Designing a minibinder against a monooxygenase

The target is a monooxygenase with this sequence: MSSQGPLPTEDFTRVFRDHPGGVCVVTADAGSGPVAMTVTSVASVSVDPPLLVFSVSDASSSAPVLTSAATVVVHFLGEEGLPVAKLGATSGIDRFADRDAWTRLPGGEPLYHGARAWIRGRVTERLRAGTATLTVVEALQSGSTAQATGEDAPLVYHHRSWHRLSEGSLLSAPQAI

The starting binder has this sequence: REISDEEIEAEIRRQWEDNGGRVPDDVNPDQAARLFAHQYMADASPEERERYFERYRAILAAALEEVRARR

A model of the two together, with the target as the first chain:
Amino acid sequence: MSSQGPLPTEDFTRVFRDHPGGVCVVTADAGSGPVAMTVTSVASVSVDPPLLVFSVSDASSSAPVLTSAATVVVHFLGEEGLPVAKLGATSGIDRFADRDAWTRLPGGEPLYHGARAWIRGRVTERLRAGTATLTVVEALQSGSTAQATGEDAPLVYHHRSWHRLSEGSLLSAPQAI
Amino acid sequence: REISDEEIEAEIRRQWEDNGGRVPDDVNPDQAARLFAHQYMADASPEERERYFERYRAILAAALEEVRARR
Repeated sequence: MSSQGPLPTEDFTRVFRDHPGGVCVVTADAGSGPVAMTVTSVASVSVDPPLLVFSVSDASSSAPVLTSAATVVVHFLGEEGLPVAKLGATSGIDRFADRDAWTRLPGGEPLYHGARAWIRGRVTERLRAGTATLTVVEALQSGSTAQATGEDAPLVYHHRSWHRLSEGSLLSAPQAI
Repeated sequence: REISDEEIEAEIRRQWEDNGGRVPDDVNPDQAARLFAHQYMADASPEERERYFERYRAILAAALEEVRARR
């Protein structure tokens, strides 16, 4: 056992498998056709300017497009968006085959229906980080495509399973951080 | 203040510039305009929302045709 080397891959992935993540789908089209990728790495970075970040693994079939696209759409998903989350996480299929499931924004970016919220943004920075590319996005537009009559429950990925937040998951009164 | 037709067209062309200057081959003006009318006019009457949709759709369709006709 090496006490000086980096954490073994198996140990690293075990820790992150138990870390719950908010579910997003990132889409883009850099001119060669649309791509989509489900991610749980989206984080808010700055309010002014409005920046978010996510990582794109080299292993993703969407990586060639996502690492070159000038703009992206980040879909923040709730329970209504579960089919989109599953679609963007499934290898070897055409994620855009059902033309009733998505449309193009005027600028050409694919936008799925059923998102609690979406952000269209410009990629401002990319940083190579091991086997992934960290992608910084400046938000330009936002909206929603979810059609649920009530609030669409946020979607969470944990232990390779999909979950939703509910009233039953509330532990205490709201507290600002 | 109500957005002008000129401002709508400028926004559309800005979106093209943001995404590498490409004009998409398969943007559906009806679908795109309905999305934006729903988003921007969510609190408006159905009649106002439909008028905004029609303006946006027409401007987007014309801008797409103009660029595509140059081919």

All structures and binding outcomes here come from computation, and none has been measured.

The first candidate makes the swap P24Y, in the loop between the binder's first and second helices. How does it compare with the starting design?

Result: The swap is predicted to stabilize the complex. Pro24 rests only against the target's Gly107 and Gly108. Tyr24 keeps those contacts, reaches the target's Asp29 and Arg104, and hydrogen bonds to the backbone of Asp29 and Gly31. The binder's Arg22 gives up its own bond to that Asp29 backbone, and its Tyr56 leaves the target's Pro106. A broad ring with a polar tip probably suits a site offering both flat surface and exposed backbone. P24Y is carried forward.

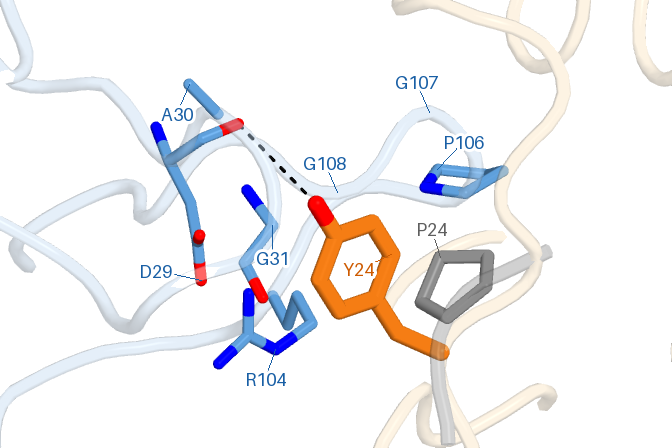
P24Y is shown near the target's Asp29, Gly31, Arg104, Gly107 and Gly108, with the old side chain gray, the new one orange and target residues blue. Only one of the repeated predictions is pictured each time, with dashes for its possible hydrogen bonds; a bond that most other predictions lack is treated as absent in the text.

What does Q39M, in the binder's second helix, do to the best design so far?

Result: Predicted stability is essentially unchanged. Gln39 only grazes the target's Trp118 and Ser142, while Met39 lies against its Trp118 and Gly143. The added nonpolar contact brings no clear benefit, and the swap is not kept.

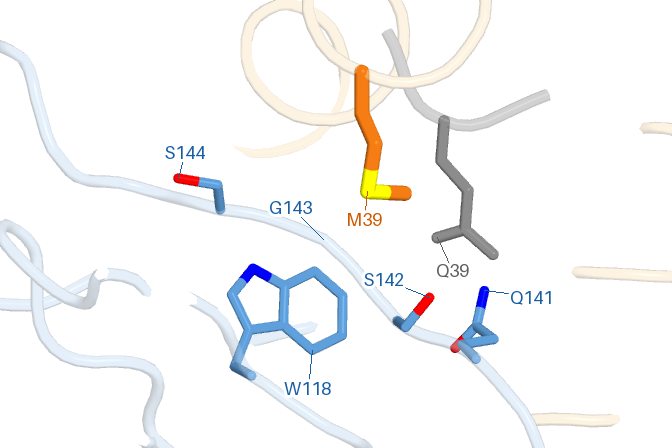
Q39M is shown with the target's Trp118, Ser142 and Gly143.

What happens when A32Q, A37V and H38Y are made together in the second helix?

Result: Together they are predicted to stabilize the complex. Ala32 touches only the target's Pro106, whereas Gln32 lies along Leu105 and Pro106 and hydrogen bonds to Thr103 and the Arg104 backbone. An amide is well suited to the polar groups of an exposed strand. Tyr38 bonds to the backbone of the target's Ala146, where His38 has no lasting contact. Position 37 has none with either side chain.

Elsewhere, the binder's Arg22 gains contact with the target's Ala30, its Glu11 loses a bond to Gln141, and its Phe36 leaves Leu105 and Pro106. No single swap can be credited, and all three join the best design so far.

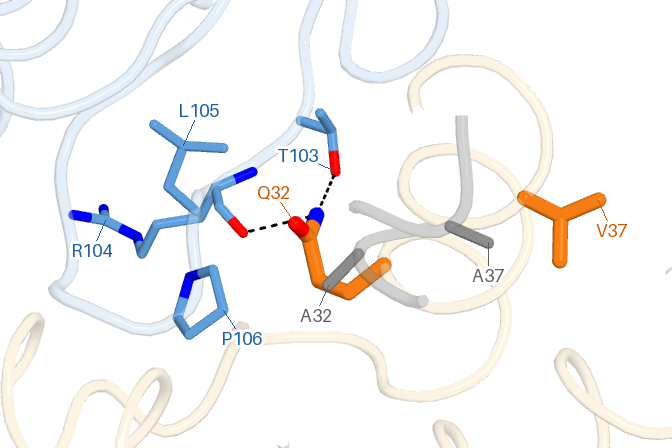
A32Q and A37V are shown with the target's Thr103, Arg104, Leu105 and Pro106.

How does a candidate with Y40N, also in the second helix, fare?

Result: The model predicts strong destabilization and cannot place the binder reliably. Tyr40 hardly reaches the target's Gln141 and Ser142, so its interface contacts do not explain the result. The ring may instead support the binder's own fold. Tyr40 stays.

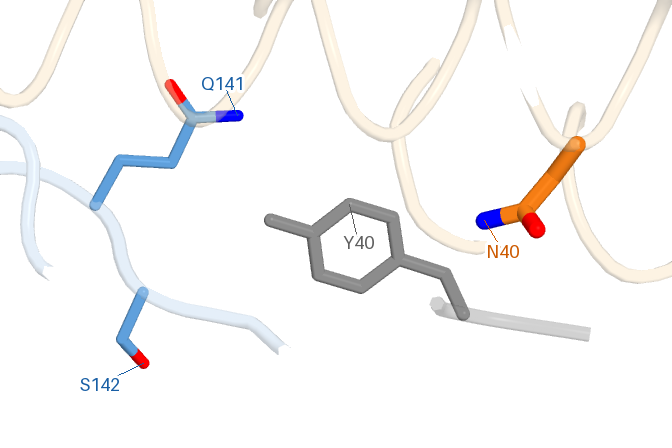
Y40N is laid onto the earlier design's pose beside the target's Gln141 and Ser142.

What follows from combining Y24P in the binder's loop with L35R and Q39R in its second helix?

Result: This combination is expected to destabilize the complex severely, leaving no trustworthy binding arrangement. In the best design so far, Tyr24 bridges the target's Asp29 and Gly107 loops, Leu35 meets its Leu111, and Gln39 touches its Gly143 and bonds to the Ser144 backbone. Proline lacks the ring and hydroxyl of tyrosine, and the arginines add positive charge facing a target already rich in arginine. Any of these could contribute, and none is kept.

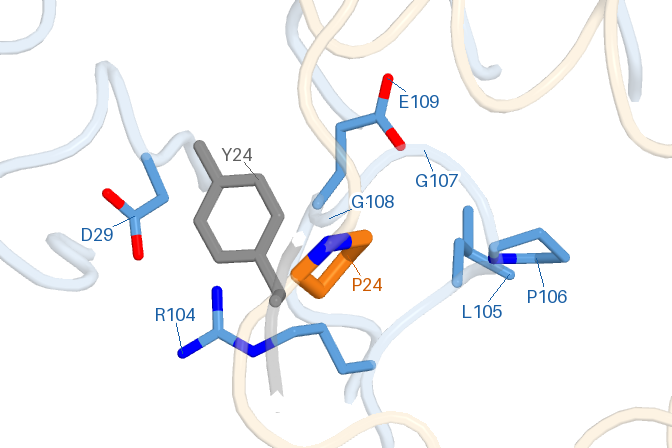
Y24P is laid onto the earlier design's pose near the target's Asp29, Arg104, Gly107 and Gly108.

What is the effect of Q15L, in the binder's first helix?

Result: A large destabilization is predicted, with the binder's position left uncertain. Gln15 sits against the target's Pro106 and Arg120 and hydrogen bonds to its Gln141. Leucine is similar in size but cannot form that bond, which suggests that this partly polar site favors the amide. Gln15 is retained.

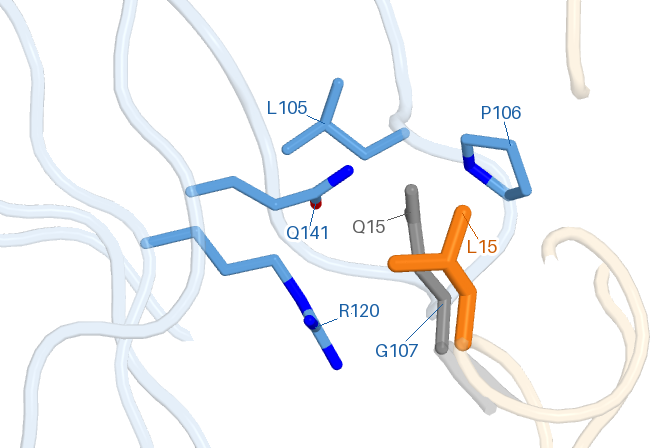
Q15L is shown with the target's Pro106, Arg120 and Gln141.

How does the complex respond to D18N, a turn further along the first helix?

Result: The swap is predicted to destabilize it sharply. Asp18 forms salt bridges with the target's Arg120 and Arg122. Asn18 has almost the same shape but no charge, and merely brushes those arginines and nearby Ala70, Thr71 and Leu140. The binder's Asn19 also stops packing against the target's Thr71, and its Tyr24 against Gly107. Negative charge appears to be what matters here, and Asp18 stays.

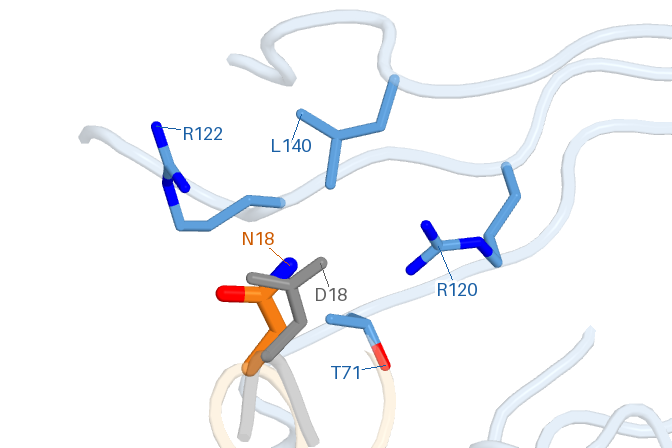
D18N is shown with the target's Thr71, Arg120, Arg122 and Leu140.

What does L35M, in the second helix, do on its own?

Result: In the model it greatly destabilizes the complex, and no dependable placement emerges. Leu35 makes a hydrophobic contact with the target's Leu111. Methionine is also nonpolar, but it is unbranched and more flexible. Leucine's shape may therefore matter, though there is no reliable structure to confirm this. The swap is dropped.

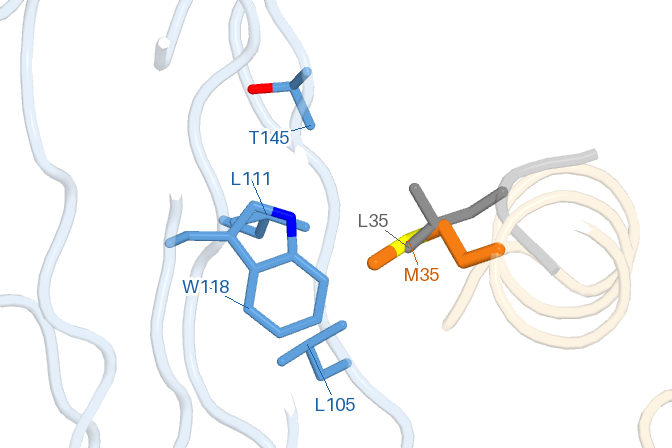
L35M is shown with the target's Leu105, Leu111, Trp118 and Thr145.

How does Y24R, in the binder's loop, compare with the best design so far?

Result: Arginine here is predicted to destabilize the complex heavily, and where the binder would sit is unclear. The swap removes the ring that covers the target's Gly107 and Gly108 and the hydroxyl within reach of the Asp29 and Gly31 backbone. Although Asp29 offers a negative charge, the target's Arg104 is also close and could repel an arginine. Tyr24 remains.

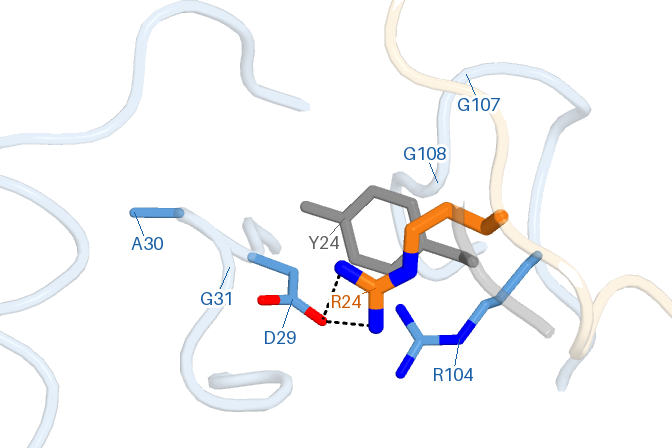
Y24R is shown with the target's Asp29, Gly31, Arg104, Gly107 and Gly108.

What comes of V27A, in the same loop?

Result: The prediction is a major destabilization, without a credible bound structure. Val27 nestles against the target's Arg104 and Pro106. Alanine is shorter and probably leaves a gap against the proline ring and the nonpolar stem of the arginine. Val27 is kept.

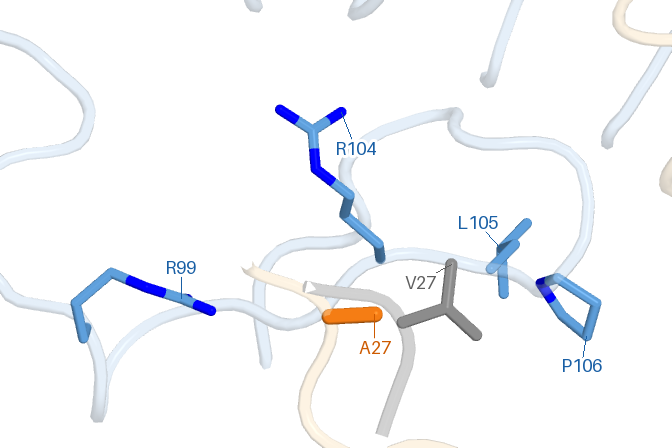
V27A is shown with the target's Arg104, Leu105 and Pro106.

How does a candidate carrying Q32S in the second helix perform?

Result: Serine is expected to destabilize the complex markedly. Like Gln32, Ser32 bonds to the target's Arg104 backbone and touches Pro106, but it misses the bond to Thr103 and the contact with Leu105. The binder's Gln31 gains packing against Thr103, while its Tyr38 and Gln39 lose their bonds to the backbone of the target's Ala146 and Ser144. Glutamine's reach may help seat the whole helix, and Gln32 stays.

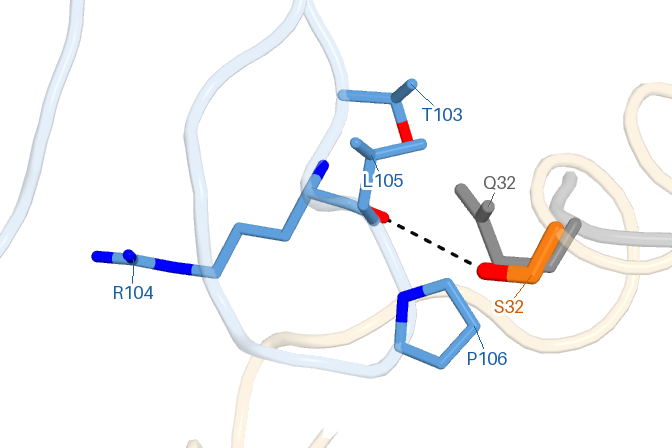
Q32S is shown with the target's Thr103, Arg104, Leu105 and Pro106.

What happens with Q15Y in the first helix plus Y24K and V27I in the loop?

Result: The set is predicted to destabilize the complex drastically, and the model settles on no convincing arrangement. The original binder residues surround the target's Pro106 loop, with Gln15 and Val27 on Pro106 and Tyr24 on Gly107 and Gly108. Tyr15 and Ile27 add bulk that may not fit, and Lys24 trades a ring for a positive charge near the target's Arg104. Their effects cannot be separated, and all are discarded.

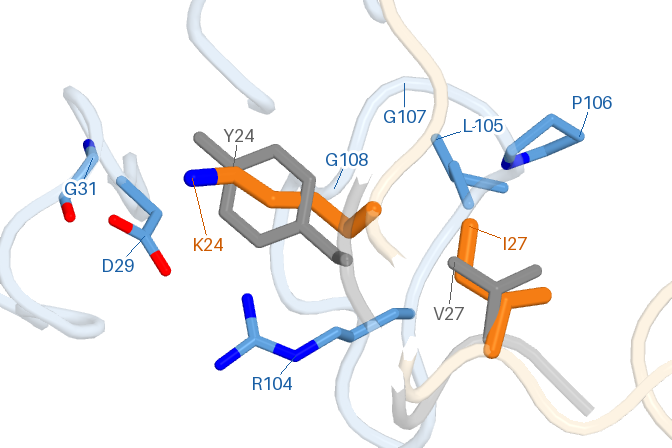
Y24K and V27I are shown with the target's Asp29, Arg104, Pro106, Gly107 and Gly108.

What is the outcome of Y24P in the loop together with Q32S and Q39E in the second helix?

Result: Substantial destabilization is predicted. Pro24 touches the target's Arg104 and Gly108 but lacks tyrosine's backbone bonds and its contacts with Asp29 and Gly107. Ser32 again misses the target's Thr103 and Leu105. Glu39 preserves glutamine's contacts with the target's Gly143 and Ser144 and adds packing against Ser144.

The binder's Tyr56 regains the target's Pro106, but its Val27 loses that contact and its Tyr38 loses the Ala146 bond. Since Q32S alone is very costly in the model, the result says little about Glu39. The best design so far is unchanged.

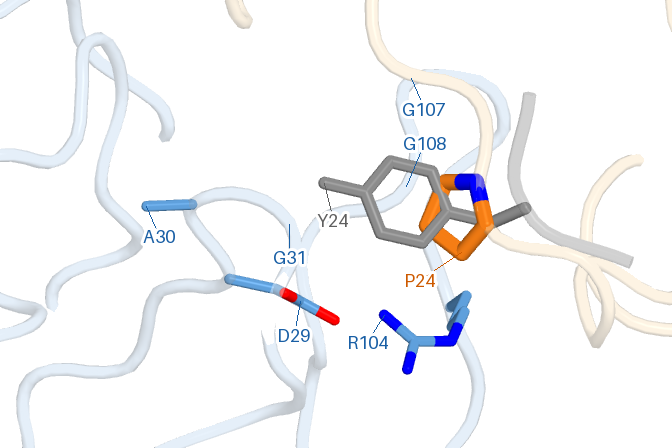
Y24P is shown with the target's Asp29, Gly31, Arg104, Gly107 and Gly108.

How do R22E in the loop and Q31K and L35E in the second helix act together?

Result: They are predicted to destabilize the complex profoundly, with no reliable binding position. The binder's Arg22 lies on the target's Ala30 and Gly31 and bonds to the Ala30 backbone. Its Gln31 bonds to the target's Thr103, and its Leu35 meets Leu111. Glu22 could be repelled by the target's Asp29, and Glu35 puts a charge at a hydrophobic contact, but no one swap can be blamed. None is adopted.

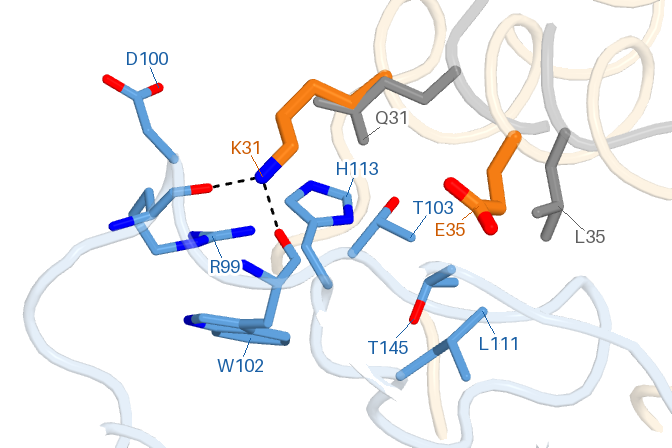
L35E and Q31K are shown with the target's Trp102, Thr103 and Leu111.

What does D18G do in the binder's first helix?

Result: The swap is predicted to destabilize the complex, though less than D18N. The salt bridges to the target's Arg120 and Arg122 vanish, Gly18 only skims its Ala70 and Thr71, and the binder's Tyr24 slips off Gly107. Both replacements point to the value of the charge, although the contacts do not make clear why glycine costs less. Asp18 stays.

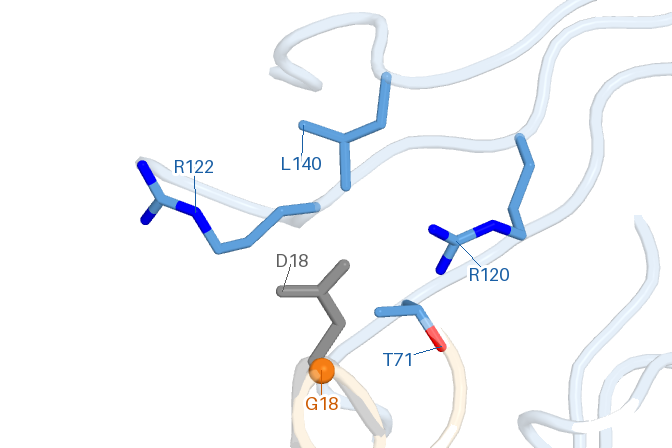
D18G is shown with the target's Thr71, Arg120 and Arg122.

How does Q32W, in the second helix, affect the complex?

Result: Tryptophan is predicted to destabilize it severely. Trp32 still covers the target's Leu105 and Pro106 but lacks glutamine's bonds to Thr103 and the Arg104 backbone. The binder's Trp16 and Gln31 gain packing against the target's Pro106 and Thr103, respectively. However, its Asn19 loses packing against Thr71, and its Tyr24 loses the target's Gly107 and the Gly31 bond. Together with the serine result, this suggests that the site needs both reach and a polar tip. The swap is set aside.

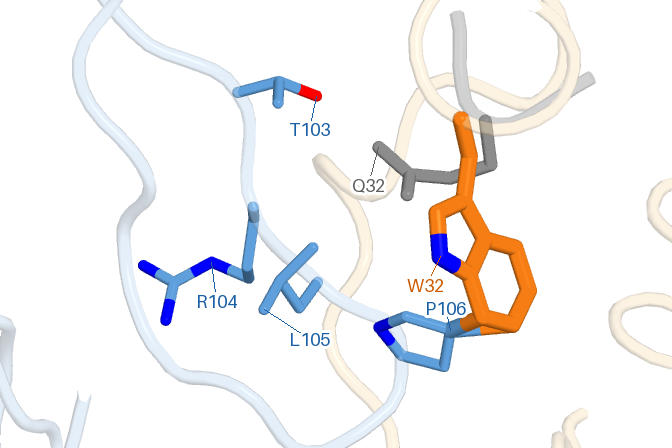
Q32W is shown with the target's Thr103, Arg104, Leu105 and Pro106.

What is the effect of W16M, in the first helix?

Result: Methionine is predicted to stabilize the complex. Trp16 hydrogen bonds to the backbone of the target's Pro106, while Met16 makes only glancing contact with Pro106 and Gly107. The contacts do not explain the gain, though a slimmer side chain might let its neighbors settle more easily. W16M is carried forward.

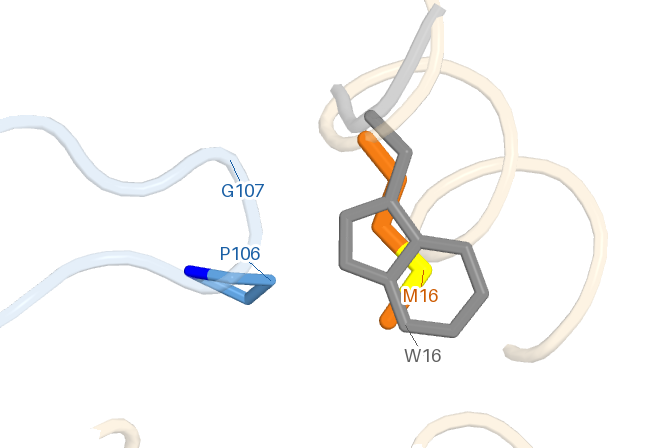
W16M is shown with the target's Pro106 and Gly107.

This candidate is the best overall, combining W16M, P24Y, A32Q, A37V and H38Y. Its modelled interface is confident, and the complex is predicted to be far more stable than with the starting design.

Its sequence is: REISDEEIEAEIRRQMEDNGGRVYDDVNPDQQARLFVYQYMADASPEERERYFERYRAILAAALEEVRARR

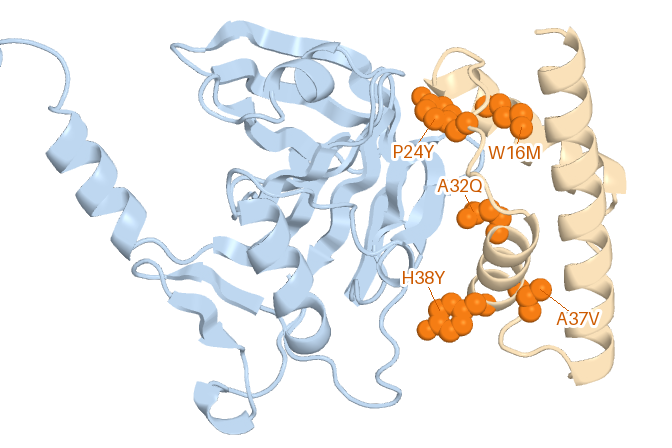
The whole final complex is shown with the target pale blue, the binder pale orange and the side chains that differ from the start as orange spheres.

The predictions favor a binder that wraps the target's Thr103 to Gly108 stretch while pairing a negative charge, Asp18, with its Arg120 and Arg122. Around that stretch they favor aromatic Tyr24 for packing and backbone bonding, compact nonpolar Val27, and glutamines at binder positions 15 and 32 that both pack and hydrogen bond. They also favor branched, hydrophobic Leu35 against the target's Leu111, methionine over tryptophan at binder position 16, and keeping Tyr40 despite its scant contact.

Other modelled contacts are not tested singly, including the salt bridges from the binder's Asp26 to the target's Arg99 and Arg104 and the backbone bonds made by the binder's Asn19, Arg22 and Tyr38. Binder position 39 appears to tolerate methionine, at least in an early design. The predictions argue against neutralizing Asp18, putting proline or a positive charge at 24, shrinking Val27, replacing Leu35 even with methionine, or trading the amides at 15 and 32 for short or hydrophobic side chains.